# Changing a nanobody against the tail terminator

The target is the tail terminator.

Target sequence: MTTGAFPDSEDVMCDLAELVVGVGKAYNELPPNLADQLPIAWCFKIGGTCDGITDLANLQTNVIAETRTQALGISNRLREVVLDAGGRKIKGVLIDATEEKNGIRLQPAPAPKQPMIVATYQLAFRRQPPR

Starting nanobody, numbered sequentially along the chain: QVQLVESGGGLVQAGGSLRLSCAASGRERRILDTGWYRQAPGKQRELVAAITVAYIEAYGDFVKGRFTISRGNAKNTVYLQMNSLSVEDTAVYYCAAEDDFQDLEELRDSDDYDYWGQGTQVTVSS

Structure prediction before any mutation:
């Protein structure tokens, strides 16, 4: 008998990112009017493994802001939040563990006024009741 | 388990300033969402200020820029700087903290904090 489902890791990472960038400013899919919404976080799953008991999800986080300094500052705060999230709940979802997989780095921006800072994290989950 | 200890209360003249401190102690030294609440006799407990683990701040409407919440260098300590005090600010001030992450509405709701200090009295004389 299963006693729940694994959480949606993209939703959880976006929820963590909203603590830093603000409500409605974390996305798993970029909005069409990006420039009007900066700063934002763009988070998506890039892989992971699951053994039926623990889901290990790898998430890329992309912080996009008007300046490199702002994007880096936000990225550093997000890193603190994510690395301290193990054993805590966000919006009713328990995050069993977290780990940094690839550290904060500048990504070449597709547009000159939208610097992007990237990092990769692993979130671990057990099955849980739906939120 | 988290224990919260408030300090810095006392008697102050109207127009004066006080700085309250809330120190968290326990087995784990984690940064917690932390809030200050106050309660005057015969009144309901109300939000004064709160600060998230990501340093986002919230304030009660009555604060009107007079108070500032901040996190100290020791990340388990949170301060409330209170300026331009009036007799209406006389109350017991409580520190509250929550181990789980809160959104902005939860941050403002006293029911969403599991840990509470014993309170420190602030008395503003005219």
């Amino acid at each position: 008998m299963t006693t729940g489902a694994f959480p949606d890791s993209e939703d959880v990472m976006c929820d963590l990112a909203e603590l830093v960038v603000g409500v409605g400013k974390a996305y798993n899919e970029l909005p069409p009017n990006l420039a009007d919404q900066l700063p934002i976080a763009w988070c998506f799953k890039i892989g992971g493994t699951c053994d039926g008991i623990t889901d290990l999800a790898n998430l890329q986080t992309n912080v996009i802001a008007e300046t490199r300094t702002q994007a880096l500052g936000i990225s550093n705060r997000l890193r603190e939040v994510v690395l301290d999230a193990g054993g805590r709940k966000i919006k009713g979802v328990l995050i069993d563990a977290t780990e940094e997989k690839n550290g904060i780095r500048l990504q070449p921006a597709p547009a000159p006024k939208q610097p992007m800072i990237v990092a990769t994290y692993q979130l671990a989950f057990r099955r849980q009741p739906p939120r | 388990q988290v224990q919260l200890v408030e300090s810095g209360g006392g008697l102050v003249q109207a127009g004066g300033s006080l700085r309250l401190s809330c120190a968290a102690s326990g087995r784990e030294r984690r940064i917690l969402d932390t809030g200050w609440y106050r309660q005057a006799p015969g009144k309901q407990r109300e939000l004064v200020a709160a600060i998230t683990v990501a340093y986002i701040e919230a304030y009660g409407d009555f604060v009107k820029g007079r108070f500032t919440i901040s996190r100290g260098n020791a990340k388990n300590t949170v301060y409330l700087q209170m300026n331009s005090l009036s007799v209406e600010d006389t109350a017991v001030y409580y520190c509250a903290a929550e181990d789980d992450f809160q959104d902005l509405e939860e941050l403002r709701d006293s029911d969403d904090y599991d840990y509470w200090g014993q309170g420190t009295q602030v008395t503003v004389s005219s």

Every structure and binding effect described here is predicted by computer, not measured.

## Round 1

Q: What does R30K+F101K, in the nanobody's CDR1 and CDR3 loops, do to binding?

A: It is predicted to weaken binding, so the starting design remains the parent, the best design so far. In the parent, binder R30 hydrogen-bonds to the backbone of target G86 and lies against target R88, despite their like charges. Binder F101 nestles among target L16, L19, V81, A85, R88 and I90, and its backbone hydrogen-bonds to that of target K89. The variant cannot be placed reliably on the target. A charged lysine in that largely hydrophobic patch is a plausible cause, but neither change is tested alone.

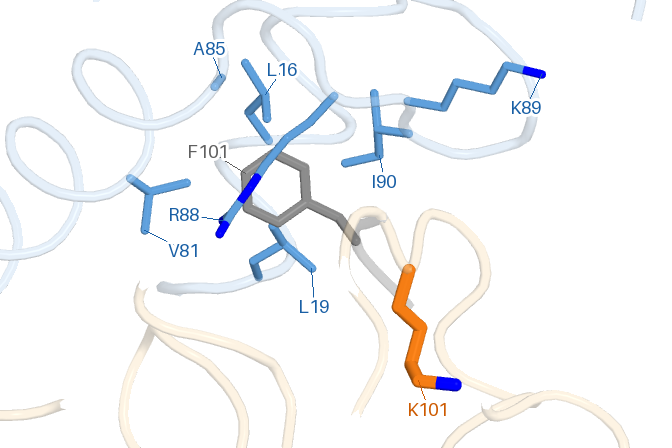
F101K overlaid on the parent's pose near target L16, L19, V81 and I90, with the old side chain gray, the new one orange and target residues blue. Here and below, any dashes link polar atoms that lie close in one sampled model; only those that persist from model to model count as bonds in the text.

## Round 2

Q: How does D100T, in CDR3, compare with the parent?

A: Predicted binding weakens, and the change is dropped. Binder D100 rests against target K89 and hydrogen-bonds to its backbone, whereas the threonine variant has no dependable bound structure. Threonine is neutral and branches close to the main chain, so it may reproduce neither aspartate's hydrogen-bond geometry nor its charge match with a lysine.

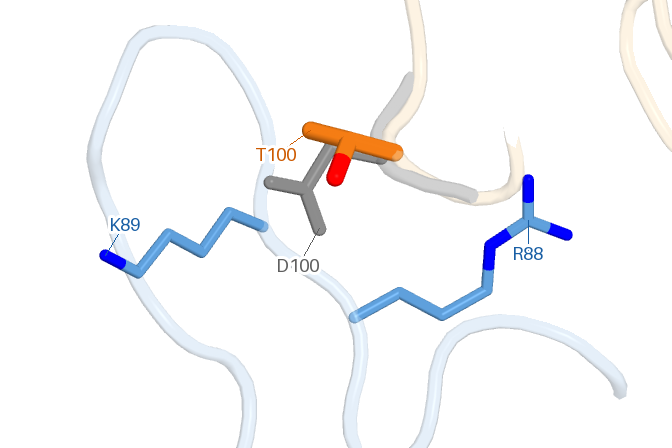
D100T beside target R88 and K89.

## Round 3

Q: What follows from I56F+F101H, in CDR2 and CDR3?

A: The pair is predicted to weaken binding greatly, and the parent stays. Binder I56 only grazes target L19 and V20, while binder F101 occupies the hydrophobic patch. How the variant would sit is uncertain. Histidine keeps a ring but is much more polar than phenylalanine, which may suit the patch poorly. The added bulk at position 56 could also contribute.

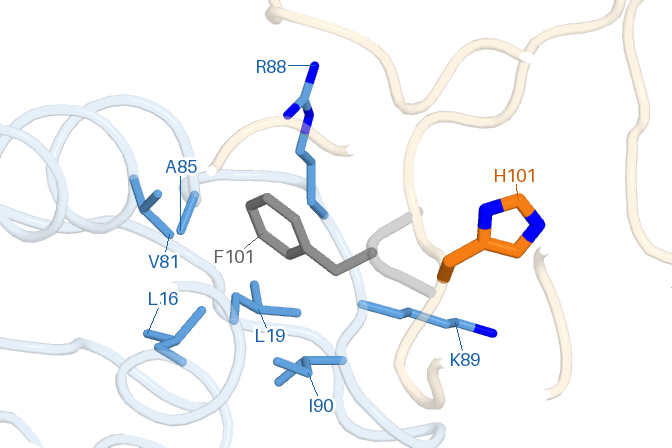
F101H overlaid on the parent's pose, among target L16, L19, V81, A85 and I90.

## Round 4

Q: What happens with D100I?

A: Computed binding weakens sharply, so D100 stays. Isoleucine has no side-chain group that could replace aspartate's hydrogen bond to the backbone of target K89, and no reliable complex emerges. Both threonine and isoleucine remove the charge and add a branch near the main chain. That the wholly nonpolar one fares worse suggests that polarity matters here.

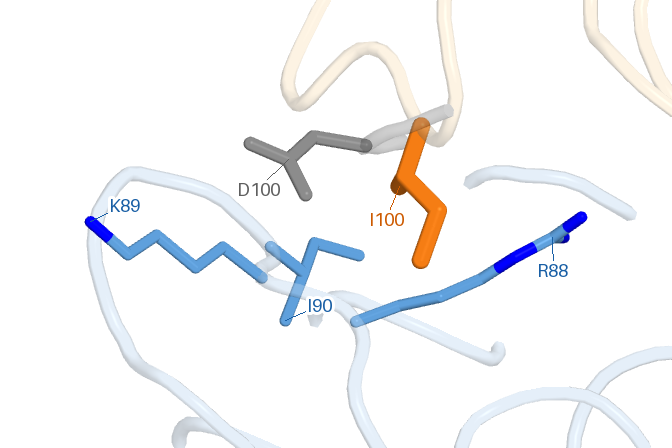
D100I overlaid on the parent's pose, beside target R88, K89 and I90.

## Round 5

Q: What is the effect of T52N, in CDR2?

A: It is predicted to strengthen binding, and the variant becomes the parent. Binder T52 has no consistent contact with the target, and N52 just brushes target L19. The clearer gains lie elsewhere: binder Y55 settles against target R77, and binder K75 forms a salt bridge with target E80. Asparagine may therefore act indirectly, by altering how the loop sits against the target helix.

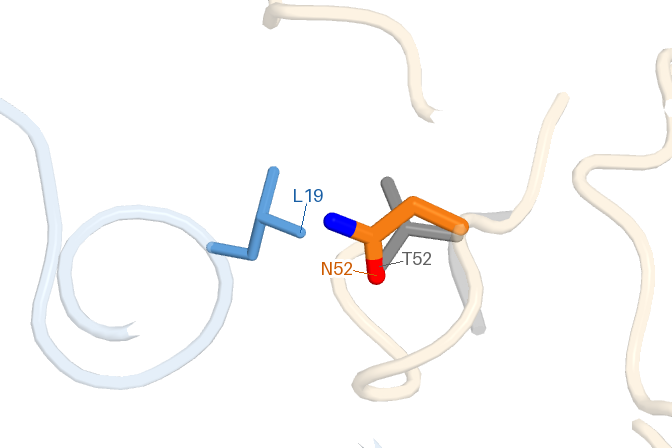
T52N near target L19.

## Round 6

Q: How does V53M+F101D, in CDR2 and CDR3, fare?

A: Binding is predicted to be far weaker, and both changes are discarded. In the parent, binder V53 and F101 both touch target V81, with F101 also covering the surrounding patch. The variant's placement is unresolved. Burying aspartate among nonpolar side chains would strip water from a charged group, a likely cost, although this round cannot separate it from the effect of methionine.

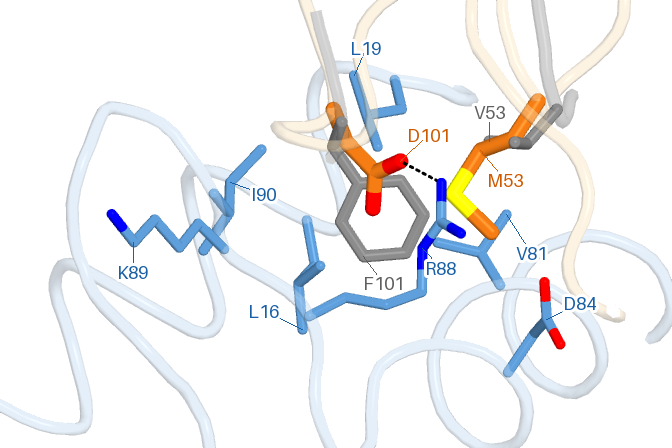
V53M+F101D with target L16, L19, V81, D84 and R88.

## Round 7

Q: What does A54Q, in CDR2, do?

A: It greatly weakens predicted binding and is not kept. The methyl group of binder A54 fits against target V20 and R77. With glutamine there, no trustworthy bound arrangement is found. The two surfaces probably approach too closely at this point to admit a longer, polar side chain.

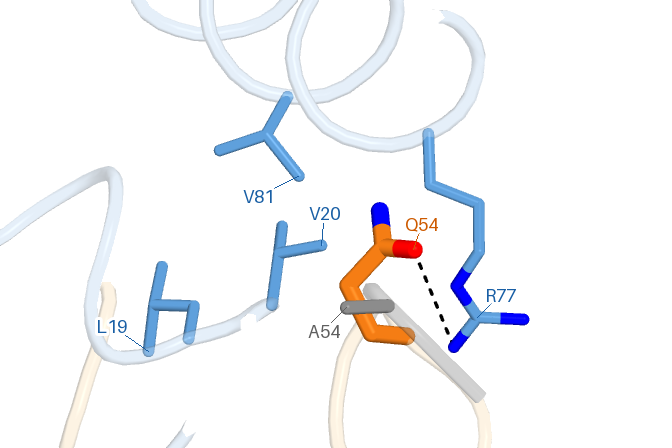
A54Q near target L19, V20, R77 and V81.

## Round 8

Q: How does binding respond to D99N, in CDR3?

A: Modelled binding strengthens, making this the new parent. Binder residue 99 makes a backbone hydrogen bond to target R88 both before and after, so the contacts do not explain the gain. The salt bridge between D99 and target R88 in the starting design is already absent from the parent. A negative charge appears unnecessary here, even beside an arginine.

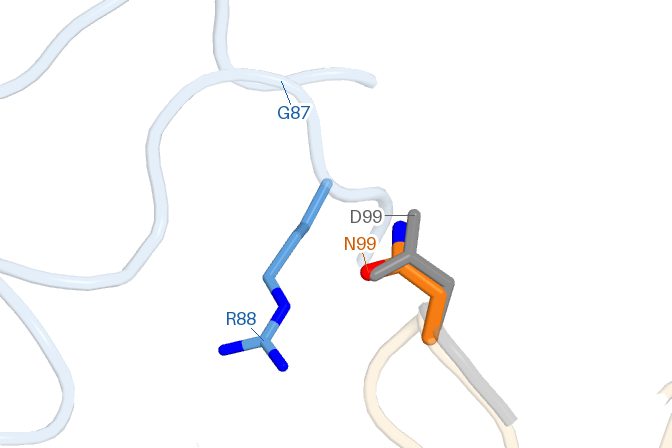
D99N beside target G87 and R88.

## Round 9

Q: What comes of L32G, in CDR1?

A: A large weakening of binding is predicted, and the parent is retained. Binder L32 makes only glancing contact with target R88, yet the glycine variant cannot be positioned with any certainty. So small a contact hardly accounts for the result. Glycine removes the side chain and frees the backbone, so the loop may lose support for its shape.

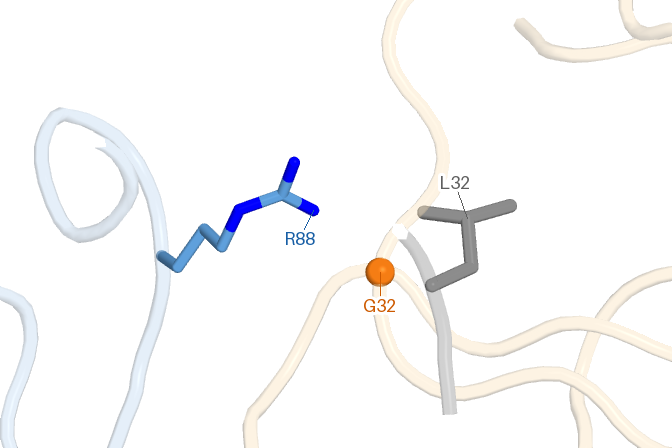
L32G near target R88.

## Round 10

Q: What does F101L do to binding?

A: It is predicted to strengthen binding and is carried forward. Binder L101 keeps phenylalanine's contacts with target L19, A85, R88 and I90, along with the backbone bond to target K89, but no longer reaches target L16 or V81. The hydrogen bonds from binder N99 to target R88 and from binder D100 to target K89 also disappear.

These losses leave the improvement unexplained. Still, set beside the variants carrying lysine, histidine or aspartate here, the result suggests that the patch needs a hydrophobic side chain and can do without a ring.

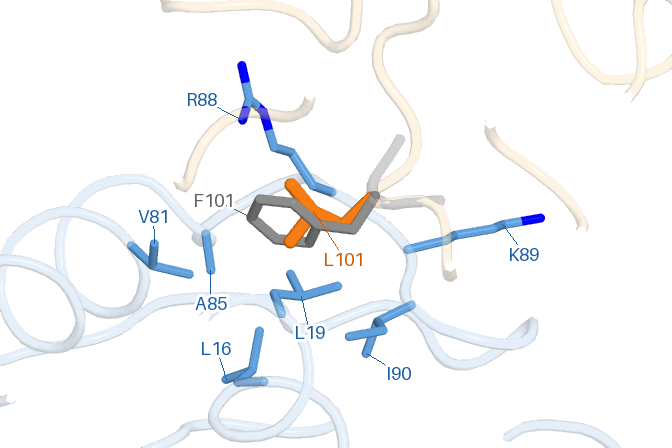
F101L among target L16, L19, V81, A85, R88 and I90.

## Round 11

Q: How does E28Y+V53M, in CDR1 and CDR2, compare with the parent?

A: The pair weakens predicted binding and is set aside. Binder E28 skims target R88, while Y28 finds no lasting partner. Binder M53 keeps valine's contact with target V81 and adds target D84. Elsewhere, binder D103 trades packing against target K91 for a salt bridge with it, and binder N52 loses the hydrogen bond it makes in the parent to the backbone of target L19.

Methionine may disturb CDR2, or removing an acid near target R88 may be costly, but the two effects cannot be separated.

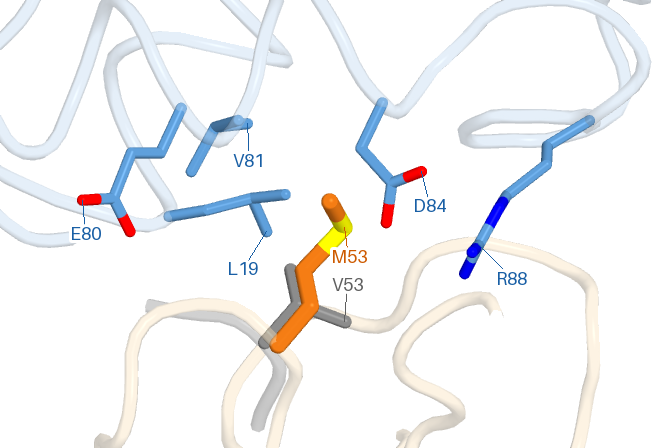
V53M near target L19, E80, V81 and D84.

## Round 12

Q: What is the result of I31L, in CDR1?

A: Stronger binding is predicted, and the variant takes over as parent. Either residue makes a backbone hydrogen bond to target R88. Binder N99 regains its own backbone bond to that arginine, while binder R30 loses a salt bridge with target D84. Moving the side-chain branch one carbon outward may let the loops settle differently around target R88.

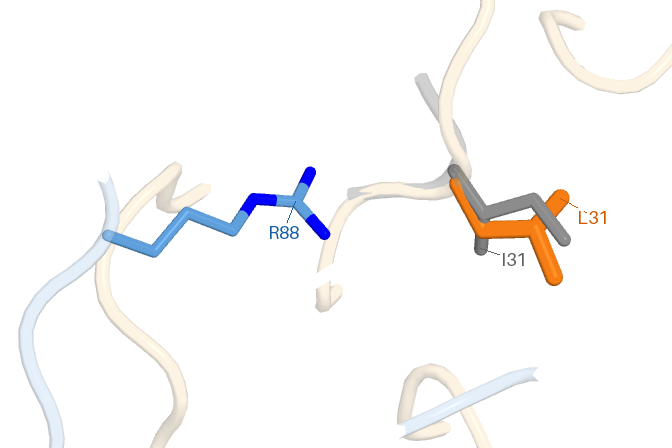
I31L beside target R88.

## Round 13

Q: What does the same substitution do in CDR2, as I56L?

A: Predicted binding is about unchanged, so the parent keeps I56. That isoleucine only lightly meets target L19 and V20, whereas leucine sits against L19. Binder A54 and L101 also gain contact with target L19, and binder D103 forms a salt bridge with target K91. The added contacts bring no clear benefit, for reasons that are not evident.

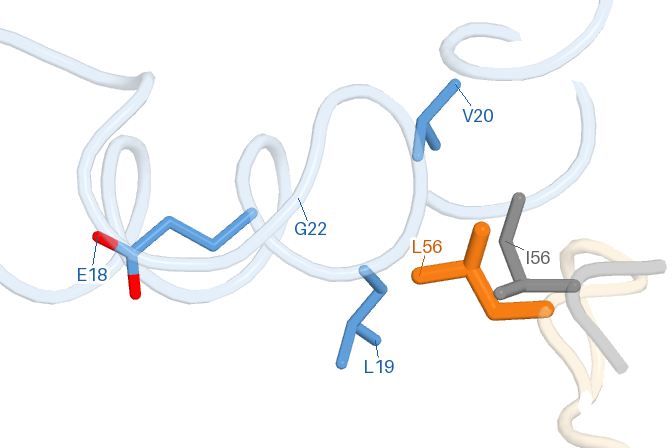
I56L near target E18, L19, V20 and G22.

## Round 14

Q: What happens with L32I+N99F, in CDR1 and CDR3?

A: Together they are predicted to strengthen binding, and both enter the parent. Binder I32, like leucine, scarcely reaches target R88. Binder F99 keeps the backbone hydrogen bond to that arginine and replaces asparagine's additional hydrogen bond with packing. Binder D100 recovers its bond to the backbone of target K89, and binder L101 gains contact with target L19, while binder R30 stops leaning on target R88.

An aromatic ring can lie favorably along an arginine side chain, which may explain the gain, though neither change is isolated.

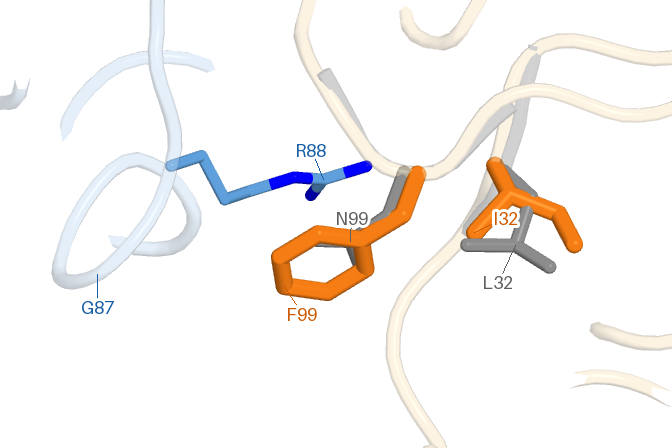
L32I+N99F beside target G87 and R88.

## Round 15

Q: How does A54T, in CDR2, fare?

A: It is expected to weaken binding severely, and the parent stands. Binder A54 still sits against target V20 and R77, and the threonine variant yields no well-defined complex. Like glutamine, threonine is larger and more polar than alanine, which supports the inference that this spot has little spare room.

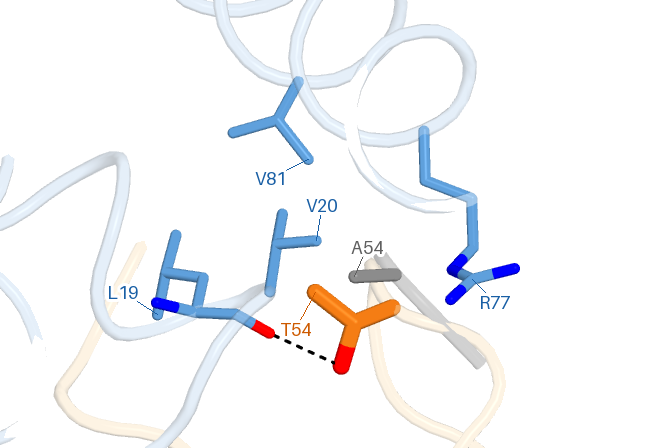
A54T near target L19, V20, R77 and V81.

## The resulting design and what the target favors

The best design overall is the parent from round 14. It carries I31L+L32I+T52N+D99F+F101L relative to the start and is predicted to bind far more strongly, with a confidently modelled interface.

Final sequence: QVQLVESGGGLVQAGGSLRLSCAASGRERRLIDTGWYRQAPGKQRELVAAINVAYIEAYGDFVKGRFTISRGNAKNTVYLQMNSLSVEDTAVYYCAAEFDLQDLEELRDSDDYDYWGQGTQVTVSS

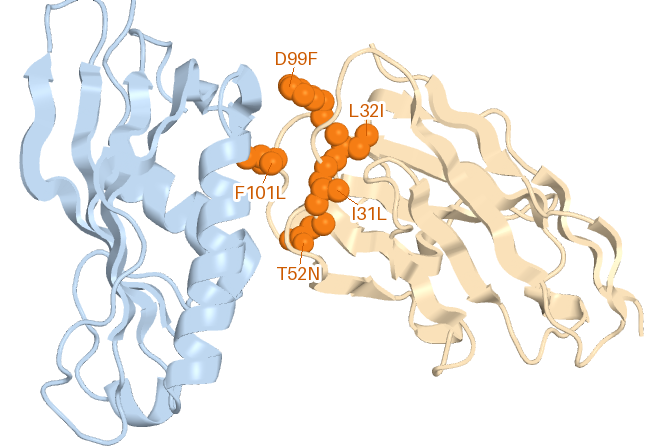
The whole final complex, with the target pale blue, the binder pale orange and the side chains that differ from the start as orange spheres.

The predictions favor a binder that hydrogen-bonds along the target strand at R88 and K89 while covering the neighboring hydrophobic patch. Binder position 101 does both, with leucine preferred to phenylalanine against target L19, A85 and I90. Position 100 favors aspartate beside target K89. Binder positions 31 and 99 make backbone bonds to target R88. Leucine is preferred at 31, and 99 does well with a neutral residue, best of all phenylalanine when accompanied by I32.

Against the target helices, the predictions favor asparagine at binder position 52, which bonds to the backbone of target L19, and a small alanine at 54. Binder V53 and Y55 complete this surface, against target V81 and R77 respectively.

The predictions argue against threonine or isoleucine at binder position 100, larger polar residues at 54 and glycine at 32. Polar or charged residues at 101 and methionine at 53 also look unfavorable, although that evidence comes only from paired changes.